Biochemist: How does a nanobody grip a helical surface where greasy side chains lie among polar ones that need hydrogen-bond partners once water is displaced? The target is a Sel1 repeat family protein: MARFEINNAEHAGMGPQTITSDVFFQMGINHSIGRGVPADMVAAHMWFNLAAAQGNREAIRYRQEISQEMSASEIAEAQRHAREWLYRH

The starting nanobody, numbered sequentially rather than by an antibody scheme, is: EVQLVESGGGLVQPGRSLTLSCAASGFTVSENLDGWYRQAPGKQRELVAAILDDVTSYADSVKGRFTISRDNAKNSIYLQMNSLRPEDTALYYCALISATPRHVNDDLDWYWGQGTQVTVSS

Here is the predicted structure of the unmutated complex.
């Protein structure tokens, strides 16, 4: 099956949301695996929410995967944190 | 009040380096998503580098040549620009970057100072 993914080099200079979504995605990865910070699935889910809102499709996939290991209350907290971050920033 | 003051621009030859600085007041740079935008004559403003905590991201056109960094003690953001090319000629702006839809235009207009001019020419 041919993989259809857009190469970052092919979309160089596509604007702020590509760069912004990458920052949020990396924050999500770091919290999901504990890179530089303690592992924290609520924080990871929050950052993936922000990246997904910017159109990052990998963030949607990772959010789904970690949600399988989270309680409903944890997911709700992550969603609340993402909303609060957007209103404060 | 929020203020962002850019400095460090100038006229340089191709292949040379410059360091841009952005002094911020009225907010804490370490608690925000910050970045550098540039606007060349006749073109739209583009984001070239962003930083949050220890995470950075760059436009492909500058990746490997530009490095964004932060000094929390000075509440300042920097852009190290190496291997400058004529196409890097632009007015460079430091900015708070918002992911929030729409009301952001008013806030971003507030956070766009006069910028600092970088001209890369023989």
């Amino acid at each position: 099956m041919a993989r259809f993914e857009i190469n970052n080099a092919e979309h160089a200079g596509m604007g702020p949301q590509t760069i912004t979504s990458d920052v949020f995605f990396q924050m999500g990865i770091n919290h999901s695996i504990g890179r530089g910070v303690p592992a924290d699935m609520v924080a990871a889910h929050m950052w993936f929410n922000l990246a997904a809102a910017q159109g990052n499709r990998e963030a949607i996939r990772y959010r789904q995967e970690i949600s399988q290991e989270m309680s409903a209350s944890e997911i709700a907290e992550a969603q609340r944190h993402a909303r609060e971050w957007l209103y404060r920033h | 009040e929020v203020q962002l003051v850019e400095s460090g621009g100038g006229l340089v030859q191709p292949g040379r380096s410059l360091t841009l600085s952005c002094a911020a007041s009225g907010f804490t740079v370490s608690e925000n998503l910050d970045g550098w935008y540039r606007q060349a004559p006749g073109k739209q403003r583009e984001l070239v580098a962003a930083i949050l905590d220890d995470v950075t991201s760059y436009a492909d056109s500058v990746k490997g040549r530009f490095t964004i960094s932060r000094d929390n003690a000075k509440n300042s953001i920097y852009l190290q620009m190496n291997s400058l090319r004529p196409e890097d000629t632009a007015l460079y702006y430091c900015a708070l970057i918002s992911a929030t839809p729409r009301h952001v235009n008013d806030d971003l207009d507030w956070y766009w100072g006069q910028g600092t001019q970088v001209t890369v020419s023989s």

Structural biologist: All structures and binding outcomes here are computed predictions, not measurements. Initially, binder Leu33 in CDR1, Leu52, Asp53 and Val55 in CDR2, and Ala99 in CDR3 cover a patch including target Val23, Phe24, Met27 and Trp47. Hydrogen bonds reach target Asp22, Gln26 and His89.

Biochemist: In CDR3, Ser98 grazes target His89, while Pro101 and His103 have no steady partner. Would you expect Ser98Arg/Pro101Trp/His103Gly to help the binder engage?

Structural biologist: No, it should greatly hinder engagement. No reliable pose emerges, so contacts cannot explain why. The start remains our reference, the best design so far.

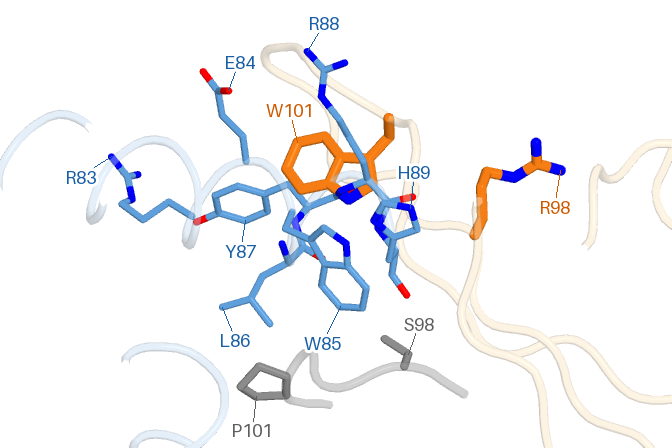
Pro101Trp and Ser98Arg are overlaid on the reference pose near target Leu86 and His89, with old side chains gray, new ones orange and target residues blue. Throughout, dashed lines are the polar contacts of just the one model drawn; the text goes by what most predictions agree on, which may be fewer bonds.

Biochemist: Binder Arg102 also lacks steady contact. Does Pro101Trp/Arg102Gly/His103Gly retain less affinity than the reference?

Structural biologist: Yes, far less is predicted, and its placement is uncertain. Adjacent glycines might make the loop too flexible.

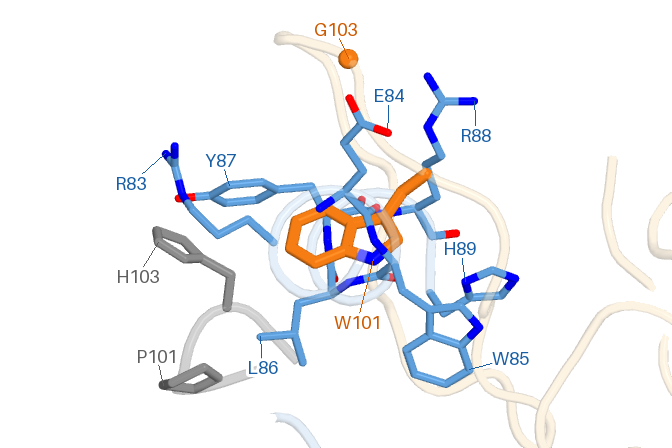
Pro101Trp and His103Gly are overlaid near target Trp85 and Leu86.

Biochemist: Binder Trp110 has no steady contact either. Does Ser98Arg/Pro101Trp/Trp110Pro reduce affinity?

Structural biologist: No, predicted affinity increases, and this becomes the reference. Trp101 rests against target Leu86, Arg98 grazes target His89, and Pro110 finds no partner. The indole plausibly buries hydrophobic surface, but the earlier variants contain it too, so its value seems to depend on the surrounding loop.

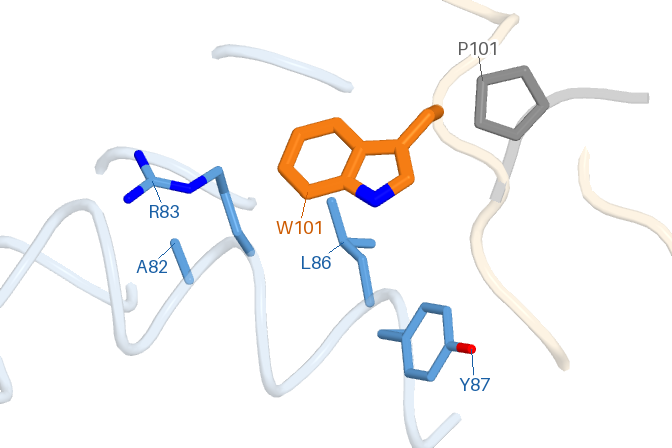
Pro101Trp appears beside target Ala82 and Leu86.

Biochemist: Binder Leu33 now touches target Thr20 and Phe24, Val55 meets target Val23, Gln26 and Met27, and Trp101 meets target Leu86. Is Leu33Trp/Val55Tyr/Trp101Phe worth synthesizing for tighter binding?

Structural biologist: No, it is predicted to bind far worse, with no dependable pose. Large rings may crowd sites that fit smaller aliphatic side chains.

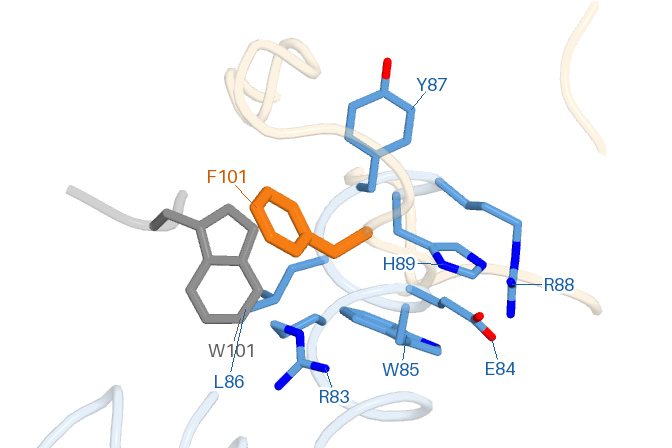
Trp101Phe is overlaid near target Trp85 and Leu86.

Biochemist: Binder Arg98 skims target His89, Ala99 skims target Gln54, Trp85, Leu86 and His89, and Asp106 has no steady partner. Suppose Arg98Gly/Ala99Trp/Asp106Glu were introduced. What would happen?

Structural biologist: Modelled binding weakens sharply. Trp99 lies against target Trp85, while Gly98 and Glu106 make no lasting contact. The aromatic contact may not repay the cost of fitting a bulky ring or loosening the backbone.

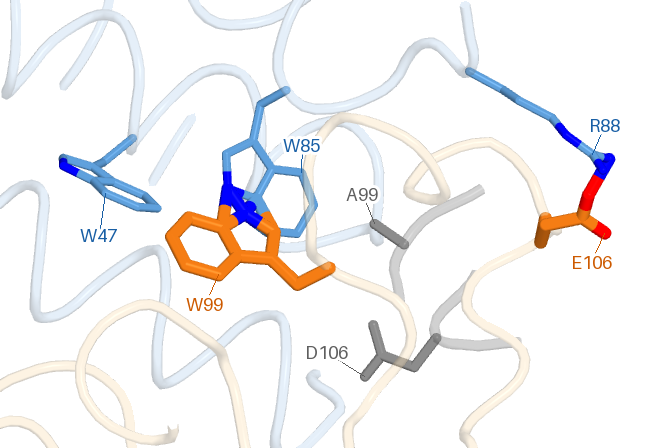
Ala99Trp and Asp106Glu appear with target Trp47, Trp85 and Arg88.

Biochemist: Neither His103 nor Leu108 in CDR3 holds the target steadily. Would you expect His103Gly/Leu108Ser to help?

Structural biologist: Yes, it is expected to help, and both carry forward. The pose shifts: Gly103 brushes target Gln17, Ala53 and Gln54, while Ser108 stays unengaged. Binder Thr100 gains a backbone hydrogen bond to target Gln54, Trp101 reaches target Leu50, and framework Leu47 meets target Pro16. Glycine may let this loop settle closer, although its presence in the first two variants argues against a general benefit.

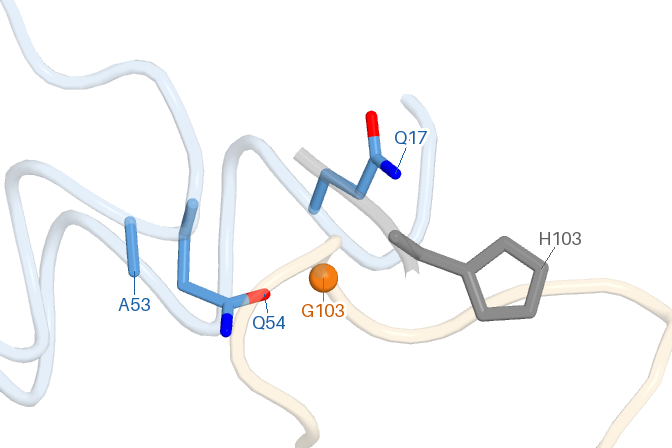
His103Gly appears beside target Gln17, Ala53 and Gln54.

Biochemist: Asn32 in CDR1 grazes target His89, and Asp53 leans on target Met27. Does Asn32Arg/Asp53Val retain less affinity than the reference?

Structural biologist: No, predicted affinity is about the same, so the reference stays. Both keep their partners, suggesting that position 53 needs no charge to cover methionine. Binder Val29 gains contact with target His89, and Glu31 with target Trp47 and Trp85, but Leu33 loses target Val23 and Leu52 loses target Trp85. These changes may cancel.

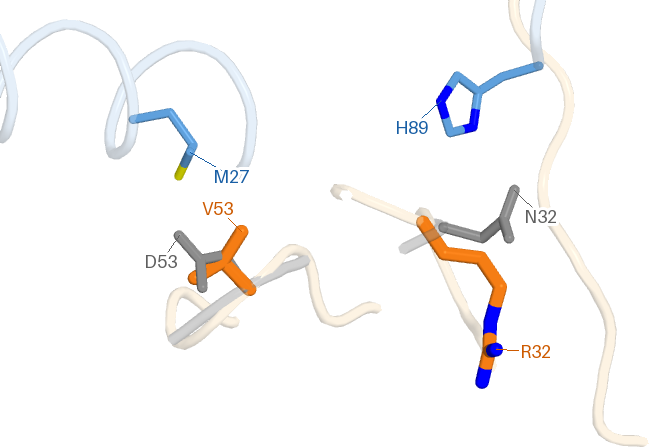
Asp53Val and Asn32Arg appear with target Met27 and His89.

Biochemist: Binder Leu52 nestles among target Val23, Phe24, Trp47 and Trp85, next to Asp53 on target Met27. Does Leu52Ile/Asp53Leu reduce affinity?

Structural biologist: Yes, computed affinity falls steeply, and the pose is unresolved. Since position 53 accepts valine, I suspect isoleucine's branching near the backbone fits poorly at 52, though Leu53 could contribute.

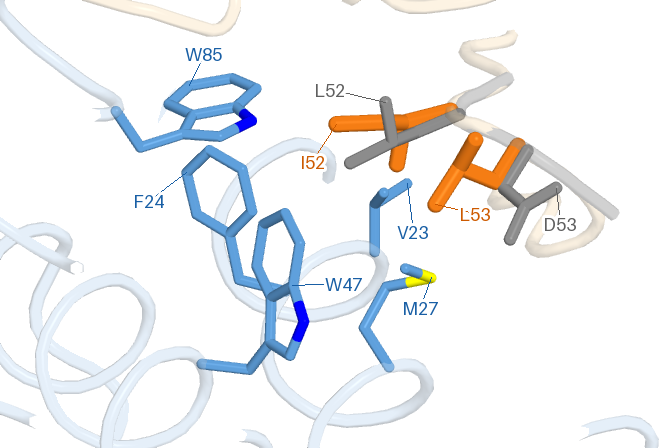
Leu52Ile and Asp53Leu are overlaid near target Phe24, Met27 and Trp47.

Biochemist: Binder Asp53 covers target Met27, and Arg102 now has a backbone hydrogen bond with target Gln17. Is Asp53Gly/Arg102Asn worth making?

Structural biologist: No, expect much weaker binding. No convincing complex forms in the prediction. Glycine would remove the side chain covering the methionine and might loosen CDR2.

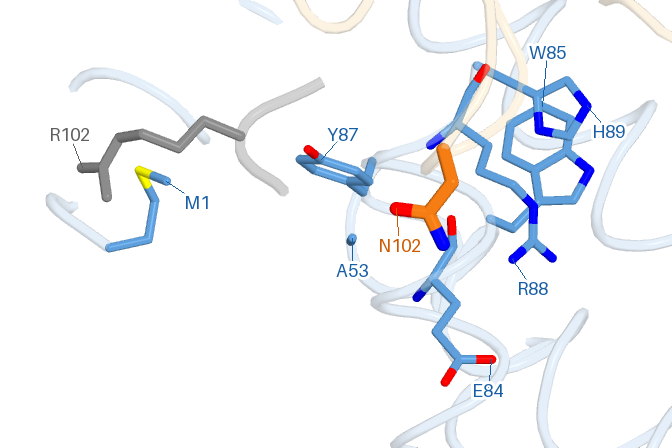
Arg102Asn is overlaid near target Ala53, Trp85 and Arg88.

Biochemist: Beside that Arg102 bond, binder Gly103 lightly touches target Gln17, Ala53 and Gln54. What would happen with Arg102Phe/Gly103Ser?

Structural biologist: Little change is predicted, so neither is kept. The pose shifts, neither new residue holds the target, and binder Val104 leaves target Thr20. Those peripheral contacts appear dispensable.

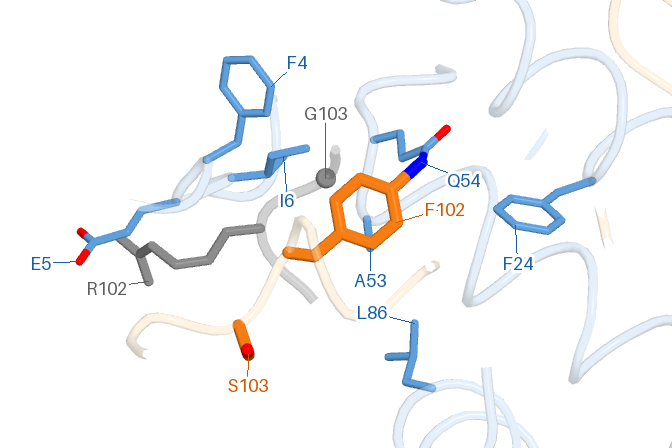
Arg102Phe and Gly103Ser appear with target Phe4, Ala53 and Gln54.

Biochemist: Ala50 in CDR2 just reaches target Ile19 and Val23, while Leu52 sits against the target's aromatic cluster. Would Ala50Met/Leu52Phe help engagement?

Structural biologist: No, it should hinder it severely. The prediction settles on no clear pose, perhaps because enlarging both side chains overfills the interface.

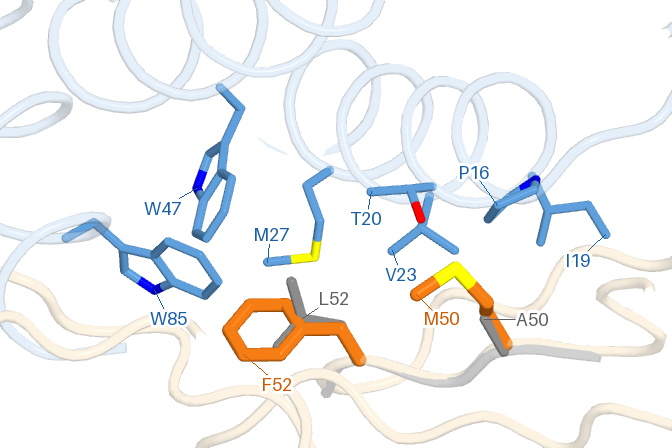
Leu52Phe and Ala50Met are overlaid near target Ile19, Val23 and Trp47.

Biochemist: Binder Asn32 grazes target His89, Leu33 covers target Val23 and Phe24, and Arg102 bonds to target Gln17. Does Asn32Thr/Leu33Ser/Arg102His retain less affinity?

Structural biologist: Yes, much less by prediction, with no trustworthy placement. A small, polar serine would cover that hydrophobic patch poorly, though its effect is not isolated.

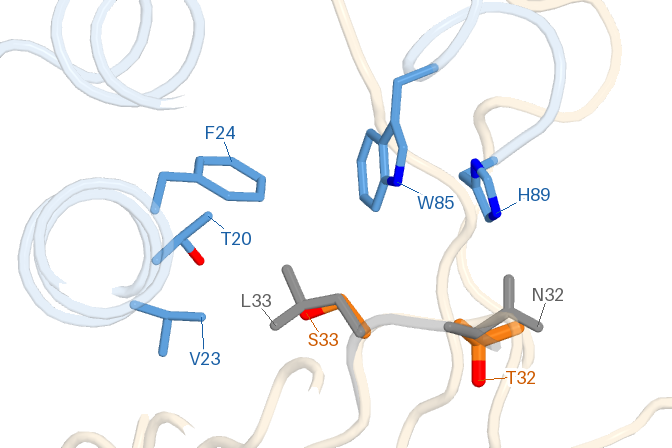
Leu33Ser and Asn32Thr are overlaid near target Val23, Phe24 and His89.

Biochemist: Binder Glu31 makes a backbone hydrogen bond to target His89, which Asn32 also brushes. Does Glu31Asp/Asn32Gly reduce affinity?

Structural biologist: Yes, predicted affinity drops greatly, leaving no reliable contacts to inspect. A backbone bond depends on loop shape, which a shorter acid beside a flexible glycine might alter.

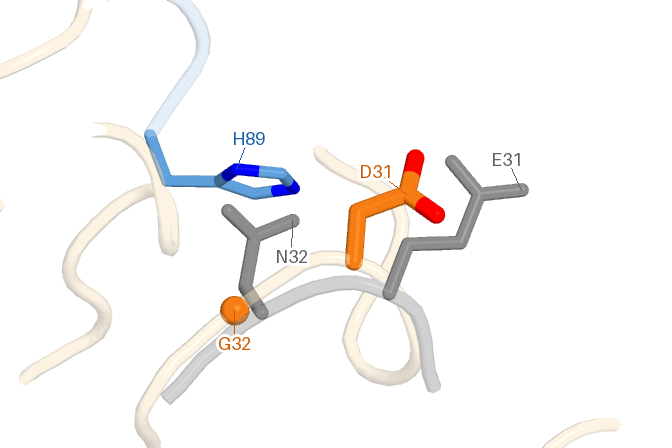
Glu31Asp and Asn32Gly are overlaid near target His89.

Biochemist: Take binder Asn32 by target His89 again, and Arg102 bonded to target Gln17. Is Asn32Arg/Arg102Glu worth synthesizing?

Structural biologist: Probably not; modelled binding looks unchanged. Arg32 and Glu102 lightly touch those same partners. Binder Glu31 gains target Trp47 and Trp85, and Leu33 also reaches that Trp85, but Leu52 loses it and Trp101 loses target Leu50. The tolerated charge reversal suggests that position 102 needs no positive charge.

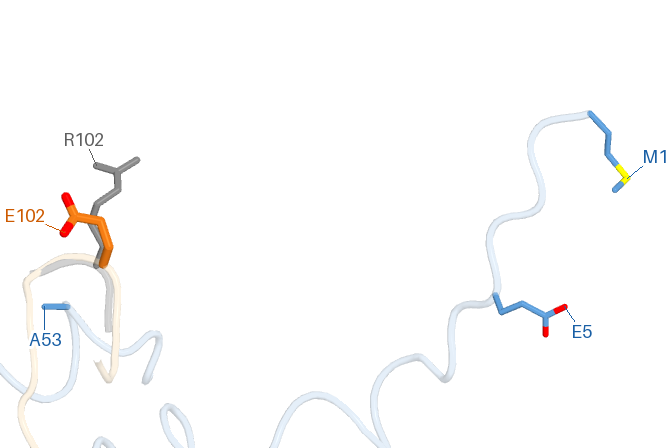
Arg102Glu appears with target Met1, Glu5 and Ala53.

Biochemist: Binder Ala50 skims target Ile19 and Val23, and Gly103 skims target Gln17, Ala53 and Gln54. Suppose we introduce Ala50Trp/Gly103Asn?

Structural biologist: Binding is expected to weaken greatly, and no pose is credible. Both variants that enlarge position 50 fare badly, hinting at limited room, though each has another replacement.

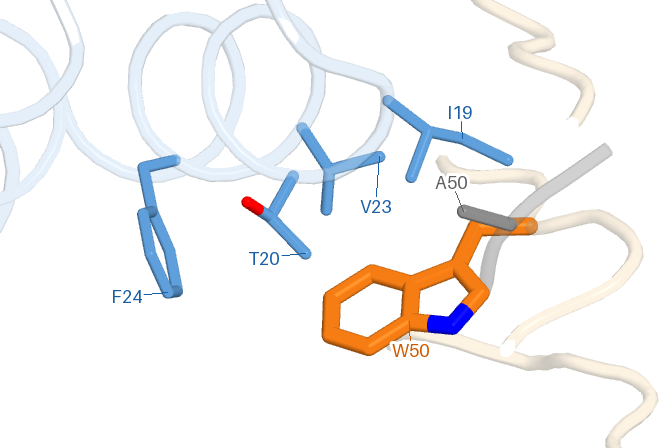
Ala50Trp appears beside target Ile19, Thr20, Val23 and Phe24.

Biochemist: Asp34 in CDR1 has no steady partner, while Arg102 has its bond to target Gln17. Would you expect Asp34Met/Arg102Phe to help?

Structural biologist: Yes, predicted binding improves, making this the reference. Contacts do not explain it: neither new residue holds the target, and binder Arg98 loses its packing against target His89. Since Phe102 brings no gain alongside Ser103, Met34 may be helping the binder's own packing, but no variant tests it alone.

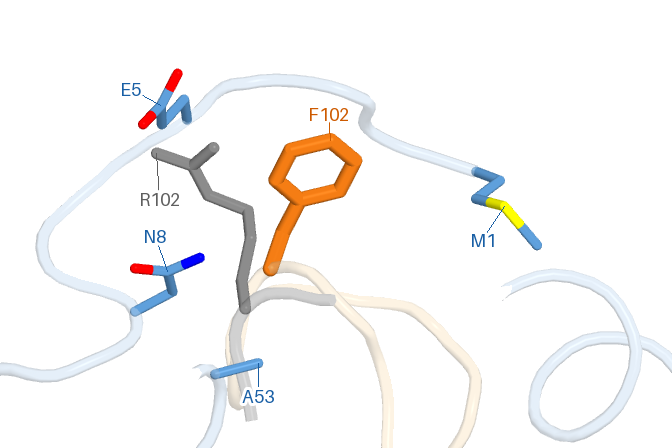
Arg102Phe appears with target Met1, Glu5, Asn8 and Ala53.

Biochemist: Binder Leu52 now contacts target Val23, Phe24, Met27, Trp47 and Trp85. Ala99 meets target Phe24, and Thr100 bonds to target Gln54. Does Leu52Ala/Ala99Trp/Thr100Tyr retain less affinity?

Structural biologist: Yes, computed affinity is far lower, with no settled pose. Alanine probably leaves a hydrophobic gap, while the two rings may crowd CDR3.

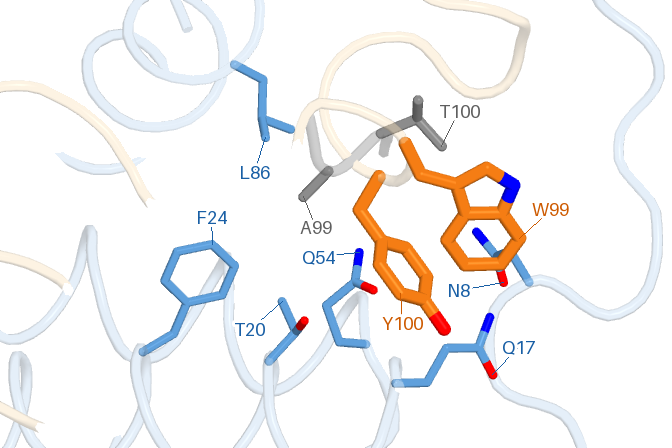
Ala99Trp and Thr100Tyr are overlaid near target Phe24 and Gln54.

Biochemist: Binder Phe102 and Asp109 both lack steady target contacts. Does Phe102Gly/Asp109Asn reduce affinity?

Structural biologist: Yes, a large decrease is predicted. The binder docks differently, with Gly102 grazing target Arg88 and Asn109 unengaged. These positions may matter through loop shape.

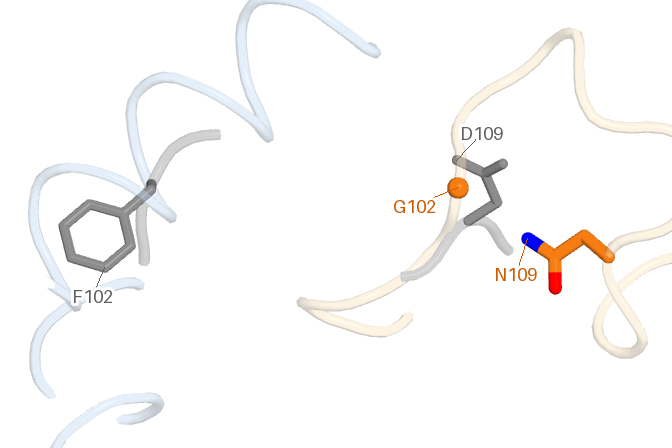
Phe102Gly and Asp109Asn appear with no target residue close enough to draw.

Biochemist: Binder Asp106, like Phe102, has no steady partner. Is Phe102Gly/Asp106Thr worth making for tighter binding?

Structural biologist: No, it is predicted to bind far worse. Again the pose differs, with Gly102 brushing target His81 and Glu84 and Thr106 making no lasting contact. Every variant with Gly102 fares badly, suggesting that flexibility there is costly, although glycine never comes alone.

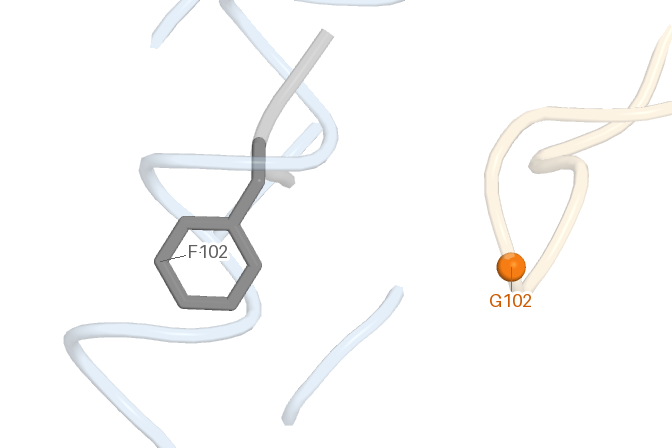
Phe102Gly appears with no target residue within drawing range.

Biochemist: Which design is best overall?

Structural biologist: The one carrying Asp34Met/Ser98Arg/Pro101Trp/Arg102Phe/His103Gly/Leu108Ser/Trp110Pro. It is predicted to bind far better than the start, with a confidently modelled interface: EVQLVESGGGLVQPGRSLTLSCAASGFTVSENLMGWYRQAPGKQRELVAAILDDVTSYADSVKGRFTISRDNAKNSIYLQMNSLRPEDTALYYCALIRATWFGVNDDSDPYWGQGTQVTVSS

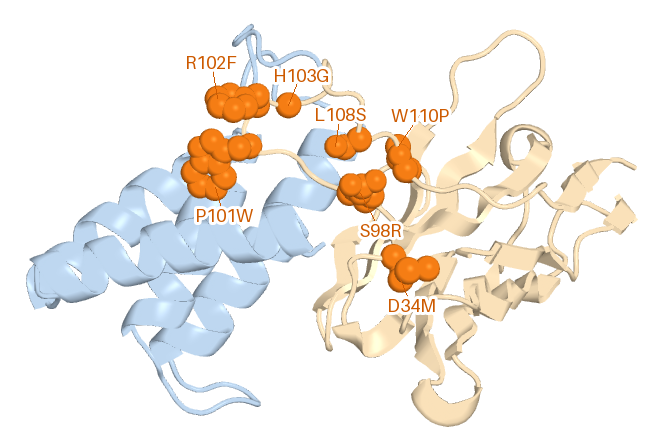
The final complex shows the target in pale blue and the binder in pale orange, with side chains that differ from the start as orange spheres.

Biochemist: What does this target want from a binder?

Structural biologist: The predictions favor medium-sized aliphatic side chains at the center: binder Leu52 against target Val23, Phe24, Met27, Trp47 and Trp85, flanked by binder Leu33 and Val55. A large aromatic suits position 101, where tryptophan spans target Asn49, Leu50, Ala53, Ala82 and Leu86. Around these, binder Glu31, Thr56 and Thr100 make backbone hydrogen bonds with target His89, Gln26 and Gln54 respectively, and Ser57 bonds to target Asp22.

They also favor small residues at binder positions 50 and 99 and, in this loop, at 103. They disfavor reshaping Leu33 or Leu52, or placing glycine at 32, 53 or 102. Because the replacements come in combinations, each preference is an inference that may depend on the surrounding loops.